Target, an ORF6C domain-containing protein from Bacillales: MGVEQETLHLGEQRRIQKAIAGKVYELESNPAVHPELFKKLYREIKSRFEVSTYKEVKREDLQEVIRYIEGWAPRKVS

Starting binder, a nanobody: EVQLVESGGGVVQPGGSLRLSCVASRIDFNDYPMAWYRQTPGNQRDWLATITFDDAARYADSVKGRFTVSRDNAKNTVYLQMNSLRPEDTALYYCRDLEDFYWGQGTLVTVSS

Co-folded model of the target and the binder:
Amino acid sequence: MGVEQETLHLGEQRRIQKAIAGKVYELESNPAVHPELFKKLYREIKSRFEVSTYKEVKREDLQEVIRYIEGWAPRKVS
Amino acid sequence: EVQLVESGGGVVQPGGSLRLSCVASRIDFNDYPMAWYRQTPGNQRDWLATITFDDAARYADSVKGRFTVSRDNAKNTVYLQMNSLRPEDTALYYCRDLEDFYWGQGTLVTVSS
């Protein structure tokens, strides 16, 4: 019986991490800005998927999380 | 809560080297993006280096070529190798994971003759 609450395997966690890093590098060439972009993206994933850490995202939501990251852009502060 | 403990600071002459360590507790930080910062009294913390899951590293211009960040996931440890130290590198050095943000006490590096 499939349990919809299974957590990510290590390889799936790494896939999310690769997607996060790739998006941050795509959005900004100045590495001094990268820590703030990492912080914002992790915070927004946790809020969107209602988790305390990205590792708690359910396996069934993995592709949705990846698509969310791939389409993500930070809100610019004016 | 994530707890990060920095160590390896000390007093060294200009041109000398030190290796700082940052040990993570309470999390498996395999592949987490980690960063090093430093702070002088009365100033904000300056970013120095970031290392990501694939061991790719990025550096501030002020330390590029002199500092190297690395990690050992088996020990939950991130390192900052500091070579060719200068008096302006005198500061309190901090590490952070970039998912959860807590500042520890840091490790003091003093570069003086």

The site is largely helical. It includes the target's basic Arg14, Lys39, Lys46 and Lys55, its aromatic Tyr25, Phe38, Tyr42 and Tyr54, and its Pro31 and Pro35. The nanobody meets it with all three CDR loops and framework residue Trp47. Numbering is sequential along each chain and follows no antibody scheme.

Every structure and outcome here is computed, not measured. Each step is compared with the baseline, the best design up to that point.

## Step 1: Positions 28, 31 and 98

Q: The binder's Asp28 has a backbone hydrogen bond with target Lys55, its Asp31 bonds to Arg14 and Gln17, and its Leu98 rests on Pro35 and Phe38. What do D28S, D31Q and L98Y do together?

A: They are predicted to destabilize the complex greatly, and no reliable pose emerges. Losing acids near basic target residues could hurt, as could crowding at 98, but the effects cannot be separated.

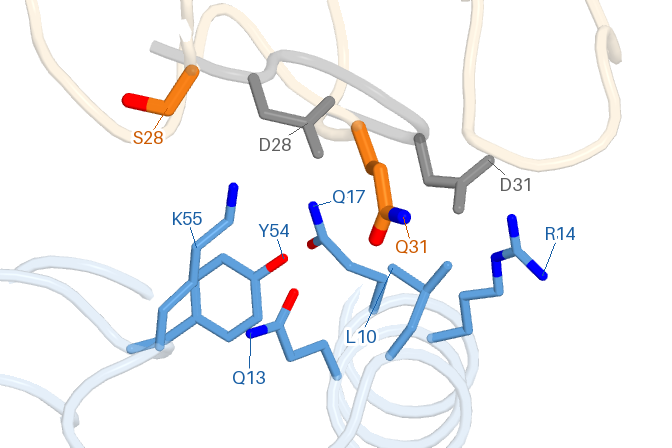
D28S and D31Q, overlaid on the earlier pose near target Arg14, Gln17 and Lys55, with old side chains gray, new ones orange and target residues blue. Only one of the repeated predictions is pictured each time, with dashes for its possible hydrogen bonds; some don't hold up in repeat predictions, and the text doesn't count them.

## Step 2: Tryptophan at 98

Q: Leu98, in the binder's CDR3, lies against target Pro35 and Phe38. How does L98W fare alone?

A: The model predicts a less stable complex. Tryptophan keeps those partners and reaches Lys39, but hydrogen bonds to target Lys55 and Tyr25 vanish elsewhere. The large ring may shift the whole binder.

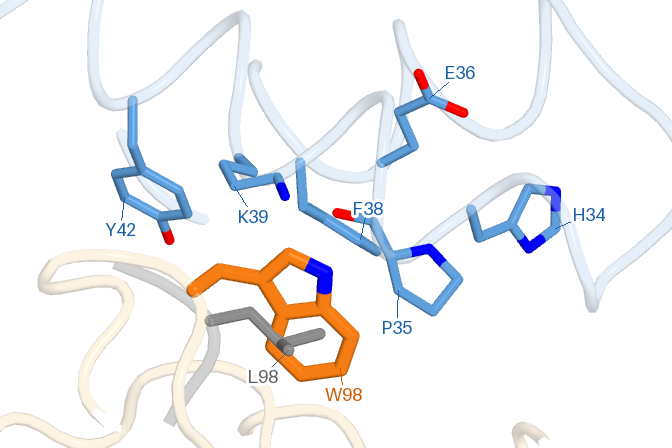
L98W beside target Pro35, Phe38 and Lys39.

## Step 3: Arginine at 32

Q: In CDR1, the binder's Tyr32 leans on target Tyr54 and Lys55. What follows from Y32R?

A: Predicted stability is essentially unchanged. Arginine finds no lasting partner, and binder Asp28 loses its bond to Lys55. The tyrosine's contacts appear dispensable.

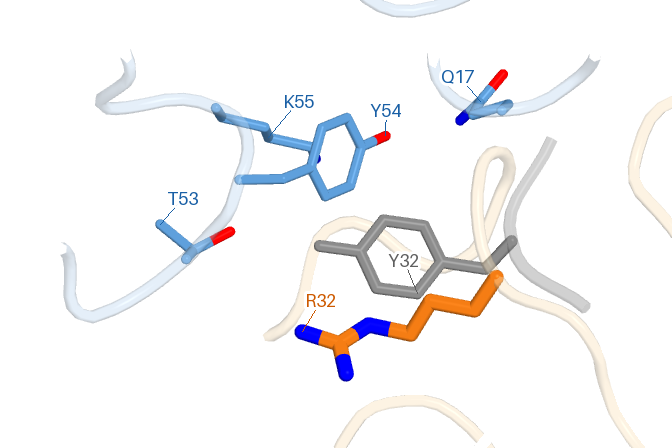
Y32R near target Tyr54 and Lys55.

## Step 4: Serine at 32

Q: What if Y32S replaces that same ring, next to target Tyr54 and Lys55, with a small polar group?

A: This is predicted to stabilize the complex, and Y32S enters the baseline. Serine makes no steady contact either, but binder Phe101 gains target Pro35 and Glu36. A small residue may let the loops settle in a way that tyrosine and arginine do not.

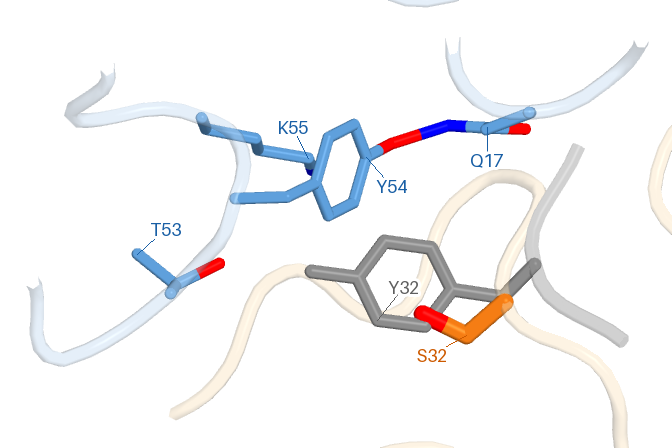
Y32S near target Tyr54 and Lys55.

## Step 5: Alanine at 98

Q: The binder's Leu98 still covers target Pro35 and Phe38. What does L98A do?

A: A large destabilization is predicted. Alanine touches Phe38 and Tyr42 but leaves Pro35, and binder Asp100 loses its salt bridge to target Lys46. In this baseline, leucine probably holds CDR3 in position.

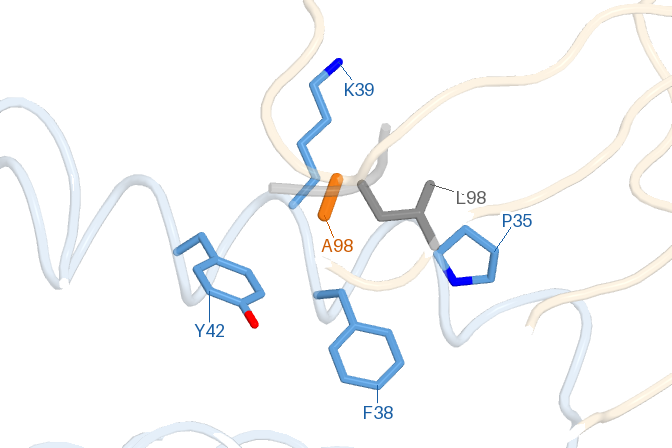
L98A among target Pro35, Phe38 and Tyr42.

## Step 6: Positions 31, 33 and 101

Q: The binder's Asp31 pairs with target Arg14, its Pro33 sits on Phe38 and Tyr42, and its Phe101 spans Pro35, Glu36 and Lys39. What comes of D31H, P33Y and F101E?

A: The set is predicted to destabilize the complex severely. Glu101 forms salt bridges with target Lys39 and Arg43, and Tyr33 bonds to the Gln17 backbone, but contact with Arg14 and Tyr42 is lost at 31 and 33. The new polar links apparently cannot compensate, though no single mutation can be blamed.

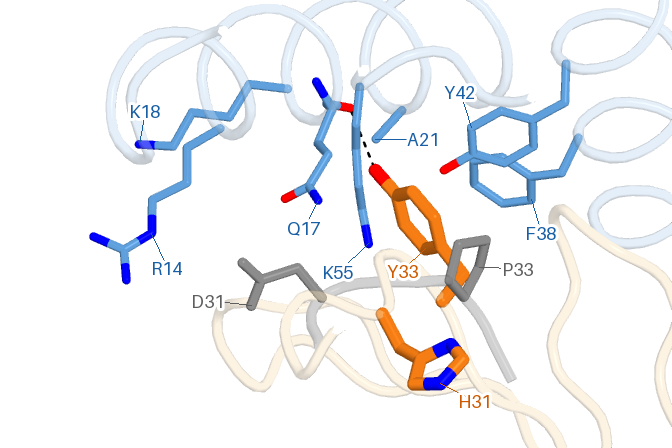
P33Y and D31H with target Arg14, Gln17, Phe38 and Tyr42.

## Step 7: Lysine at 98

Q: L98K puts a charge where the binder's leucine meets target Pro35 and Phe38. What is the effect?

A: Predicted stability falls sharply. Lysine trades both partners for Tyr42, while binder Asp31 and Glu99 lose their bonds to target Arg14 and Thr53. A positive charge probably suits neither this nonpolar patch nor nearby Lys39.

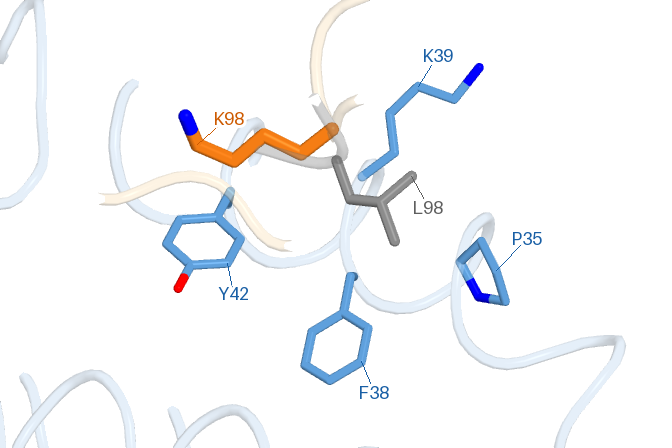
L98K with target Pro35, Phe38, Lys39 and Tyr42.

## Step 8: Tyrosine at 53

Q: In CDR2, the binder's Phe53 lies along target Gln17 and Lys18. Does F53Y matter?

A: The prediction hardly moves, so the baseline stays. Tyrosine also reaches Arg14 and Ala21 but forms no hydrogen bond, suggesting that the ring common to both residues does the work.

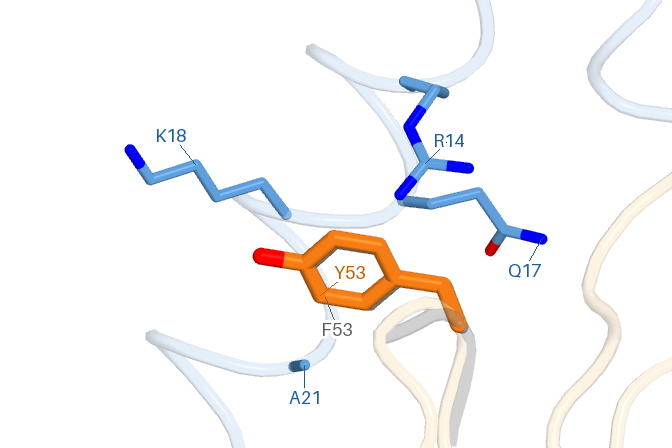
F53Y against target Arg14, Gln17, Lys18 and Ala21.

## Step 9: Position 98 with Ser32

Q: With Ser32 in the binder, Leu98 still contacts target Pro35 and Phe38. How does L98W behave in this setting?

A: It is predicted to destabilize the complex strongly, and the binder has no dependable placement. There are no contacts to interpret, but excess bulk would fit both this result and step 2.

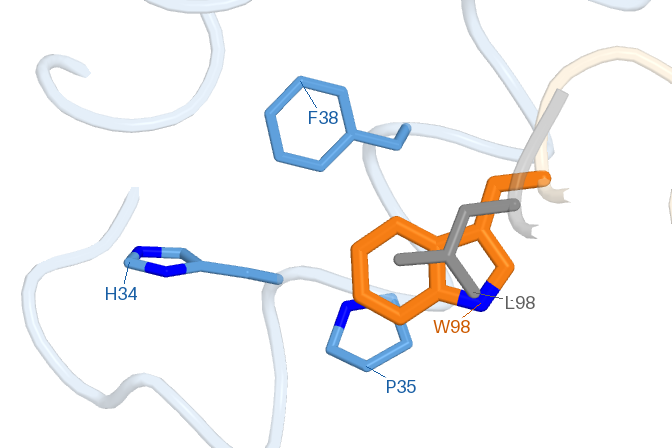
L98W near target His34, Pro35 and Phe38.

## Step 10: Tyrosine at 99

Q: The binder's Glu99 lies against target Tyr42 and Tyr54 and hydrogen-bonds to Thr53. What does E99Y bring?

A: The mutation is predicted to destabilize the complex. Tyrosine retains those contacts and adds a bond to the Tyr54 backbone, so the contacts do not explain the loss. Perhaps glutamate's charge is useful near target Lys46.

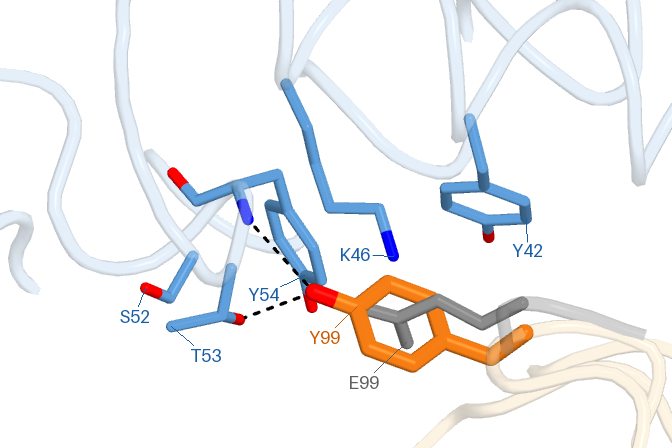
E99Y among target Tyr42, Lys46, Thr53 and Tyr54.

## Step 11: Positions 28, 33 and 58

Q: The binder's Asp28 now also forms a salt bridge with target Lys55, its Pro33 touches Phe38 and Tyr42, and its Arg58 lies across Tyr25 and Pro31. What about D28E, P33I and R58F?

A: The modelled complex is much less stable. Glu28 touches Lys55 without bonding, Ile33 loses Tyr42, and Phe58 loses Tyr25. The Asp100 bridge to target Lys46 also breaks. Any of these losses may contribute.

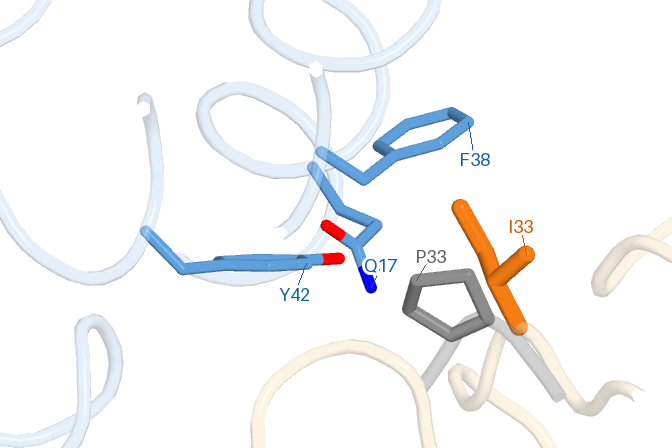
P33I beside target Phe38 and Tyr42.

## Step 12: Positions 98, 99 and 101

Q: The binder's Leu98, Glu99 and Phe101 together cover target residues from Pro35 to Tyr54. How does CDR3 respond to L98I, E99R and F101V?

A: The trio is predicted to destabilize the complex heavily, leaving no trustworthy pose. Reversing the charge at 99 near target lysines is a plausible cause, but it is not tested alone.

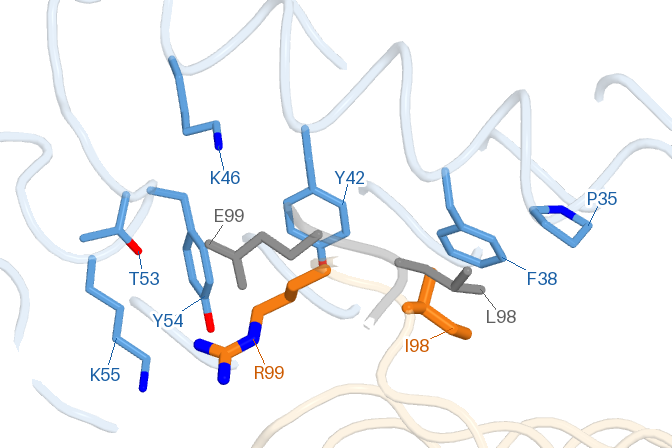
E99R and L98I near target Phe38, Tyr42, Lys46 and Tyr54.

## Step 13: Leucine at 33

Q: The binder's Pro33 nestles against target Phe38 and Tyr42. What happens with P33L?

A: Destabilization is predicted. Leucine keeps both partners, but binder Thr52 loses Phe38, and Leu98 and Phe101 lose Pro35. Compact, rigid proline probably lets the neighboring loops sit close.

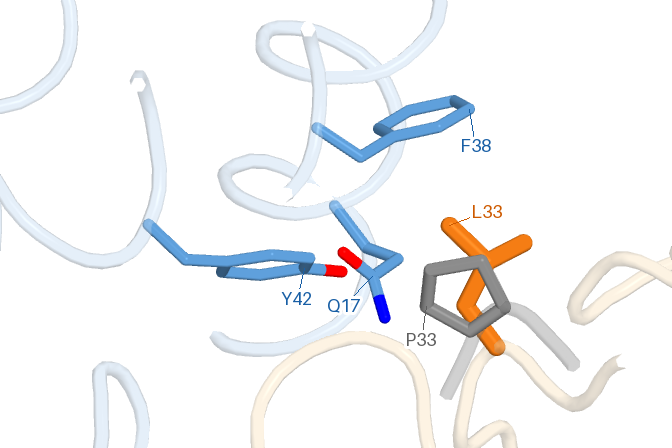
P33L against target Phe38 and Tyr42.

## Step 14: Threonine at 101

Q: The binder's Phe101 touches target Pro35, Glu36 and Lys39. What does F101T change?

A: Predicted stability stays about level. Threonine keeps only Lys39, so the ring's wider reach seems to be worth little.

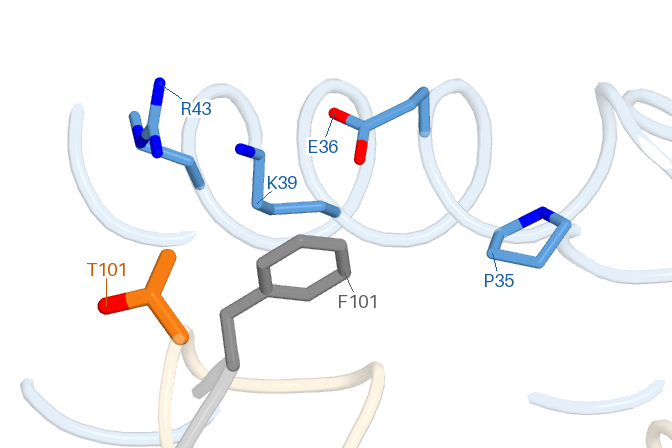
F101T near target Pro35, Glu36 and Lys39.

## Step 15: Glycine at 101

Q: F101G removes the binder side chain facing target Pro35, Glu36 and Lys39 altogether. What results?

A: It is predicted to stabilize the complex, and F101G is carried forward. Glycine only grazes Lys39, but binder Leu98 gains a backbone-to-backbone hydrogen bond with that residue. Glycine may give CDR3 room or flexibility that threonine cannot. Binder Arg96 also nears the like-charged Lys39, apparently at a tolerable cost.

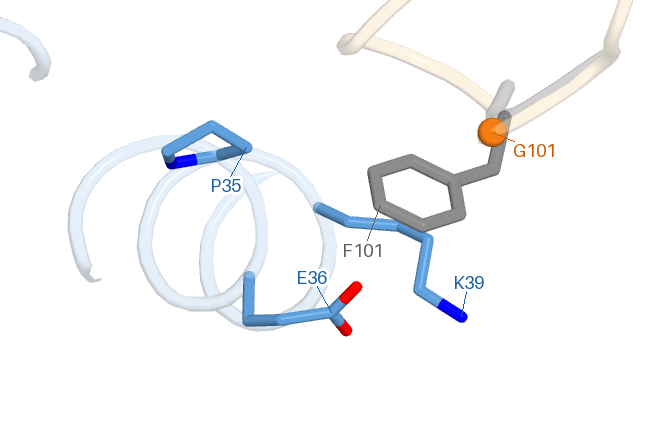
F101G near target Pro35, Glu36 and Lys39.

## Step 16: Aspartate at 29

Q: The binder's Phe29, in CDR1, has no lasting contact with the target. What does F29D do?

A: No real change in stability is predicted, and the mutation is set aside. Aspartate merely brushes target Lys55, probably too loosely for the opposite charges to help.

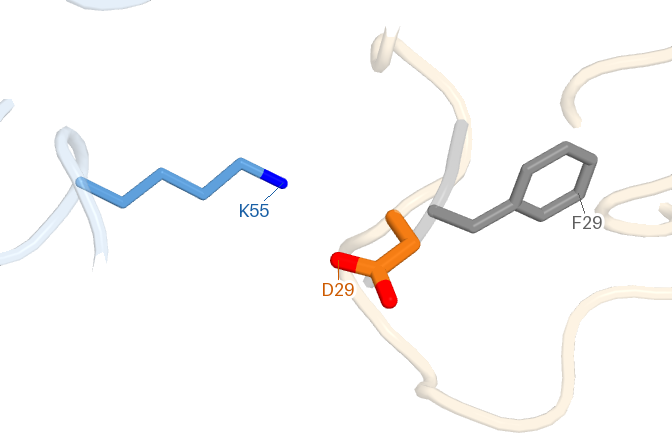
F29D near target Lys55.

## Step 17: Positions 29, 52 and 56

Q: The binder's Thr52 touches target Phe38, while its Phe29 and Ala56 have no regular target partners. How do F29D, T52I and A56T fare together?

A: They are predicted to stabilize the complex, and all three join the baseline. Ile52 contacts both Tyr25 and Phe38, Asp29 again skims Lys55, and Thr56 makes no steady contact. With F29D neutral alone, nonpolar packing by isoleucine is the likeliest explanation, although T52I is never isolated.

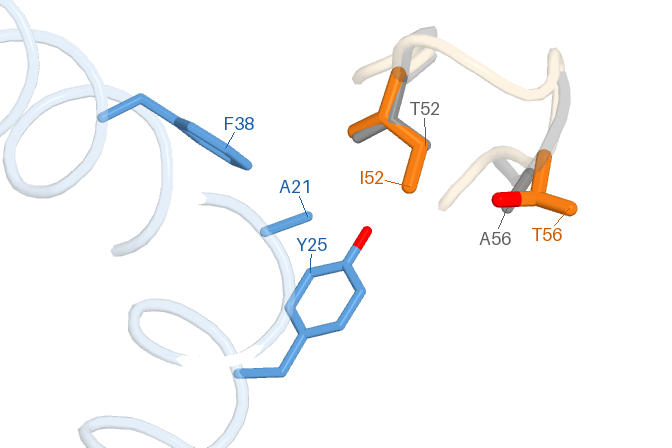
T52I and A56T near target Ala21, Tyr25 and Phe38.

## Step 18: Positions 34, 55 and 98

Q: The binder's Met34 and Asp55 make no sustained target contact, while its Leu98 covers Pro35 and Phe38 and bonds to the Lys39 backbone. What follows from M34K, D55G and L98A?

A: Predicted stability is about the same, so the baseline stands. Lys34 and Gly55 remain out of contact, and Ala98 keeps Pro35 and the backbone bond. Binder Glu99 gives up target Thr53 and Tyr54 for a salt bridge with Lys46. The backbone bond may make alanine more tolerable than in step 5, or the accompanying mutations may compensate.

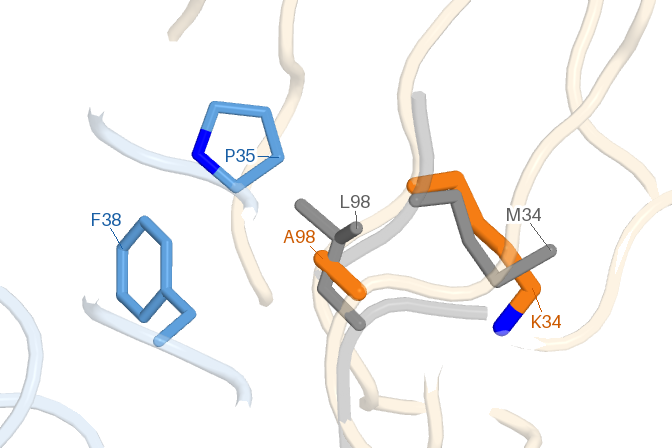
L98A and M34K with target Pro35 and Phe38.

## The resulting design

The best design carries F29D, Y32S, T52I, A56T and F101G. It is predicted to form a far more stable complex than the starting nanobody, with a confidently modelled interface.

Final sequence: EVQLVESGGGVVQPGGSLRLSCVASRIDDNDSPMAWYRQTPGNQRDWLATIIFDDTARYADSVKGRFTVSRDNAKNTVYLQMNSLRPEDTALYYCRDLEDGYWGQGTLVTVSS

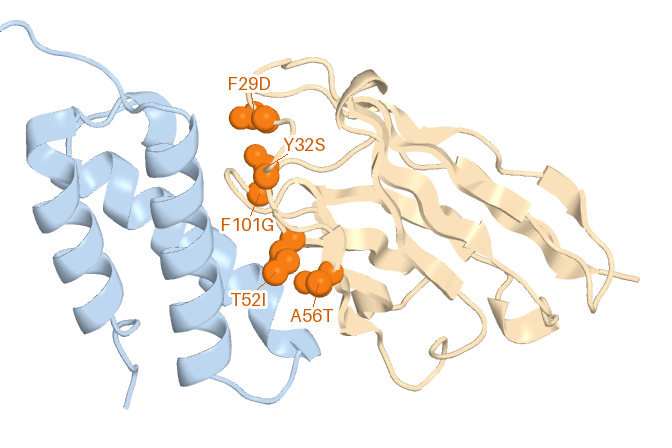
The final complex, with the target pale blue, the binder pale orange and the side chains that differ from the start as orange spheres.

## What this target wants

The predictions favor a snug nonpolar center over target Tyr25, Pro35, Phe38 and Tyr42. The binder supplies it with compact Pro33, medium-sized Leu98 and probably Ile52. Framework Tyr37 and Trp47 also meet Pro35, Arg58 lies across Tyr25 and Pro31, and either phenylalanine or tyrosine at 53 suits the helix bearing Gln17 and Lys18.

Around that center, the predictions favor keeping the binder's acids: Glu99 by target Thr53 and Tyr54, Asp100 paired with Lys46 and, on less direct evidence, Asp28 and Asp31 by Lys55 and Gln17. At binder positions 32 and 101 they favor very small residues, serine and glycine, even though direct contacts are given up.

They disfavor tryptophan or lysine at 98, leucine at 33 and tyrosine at 99, and alanine at 98 is tolerated only in one later combination. Extra contacts alone are a poor guide here, since a larger side chain can gain a partner while its neighbors lose theirs.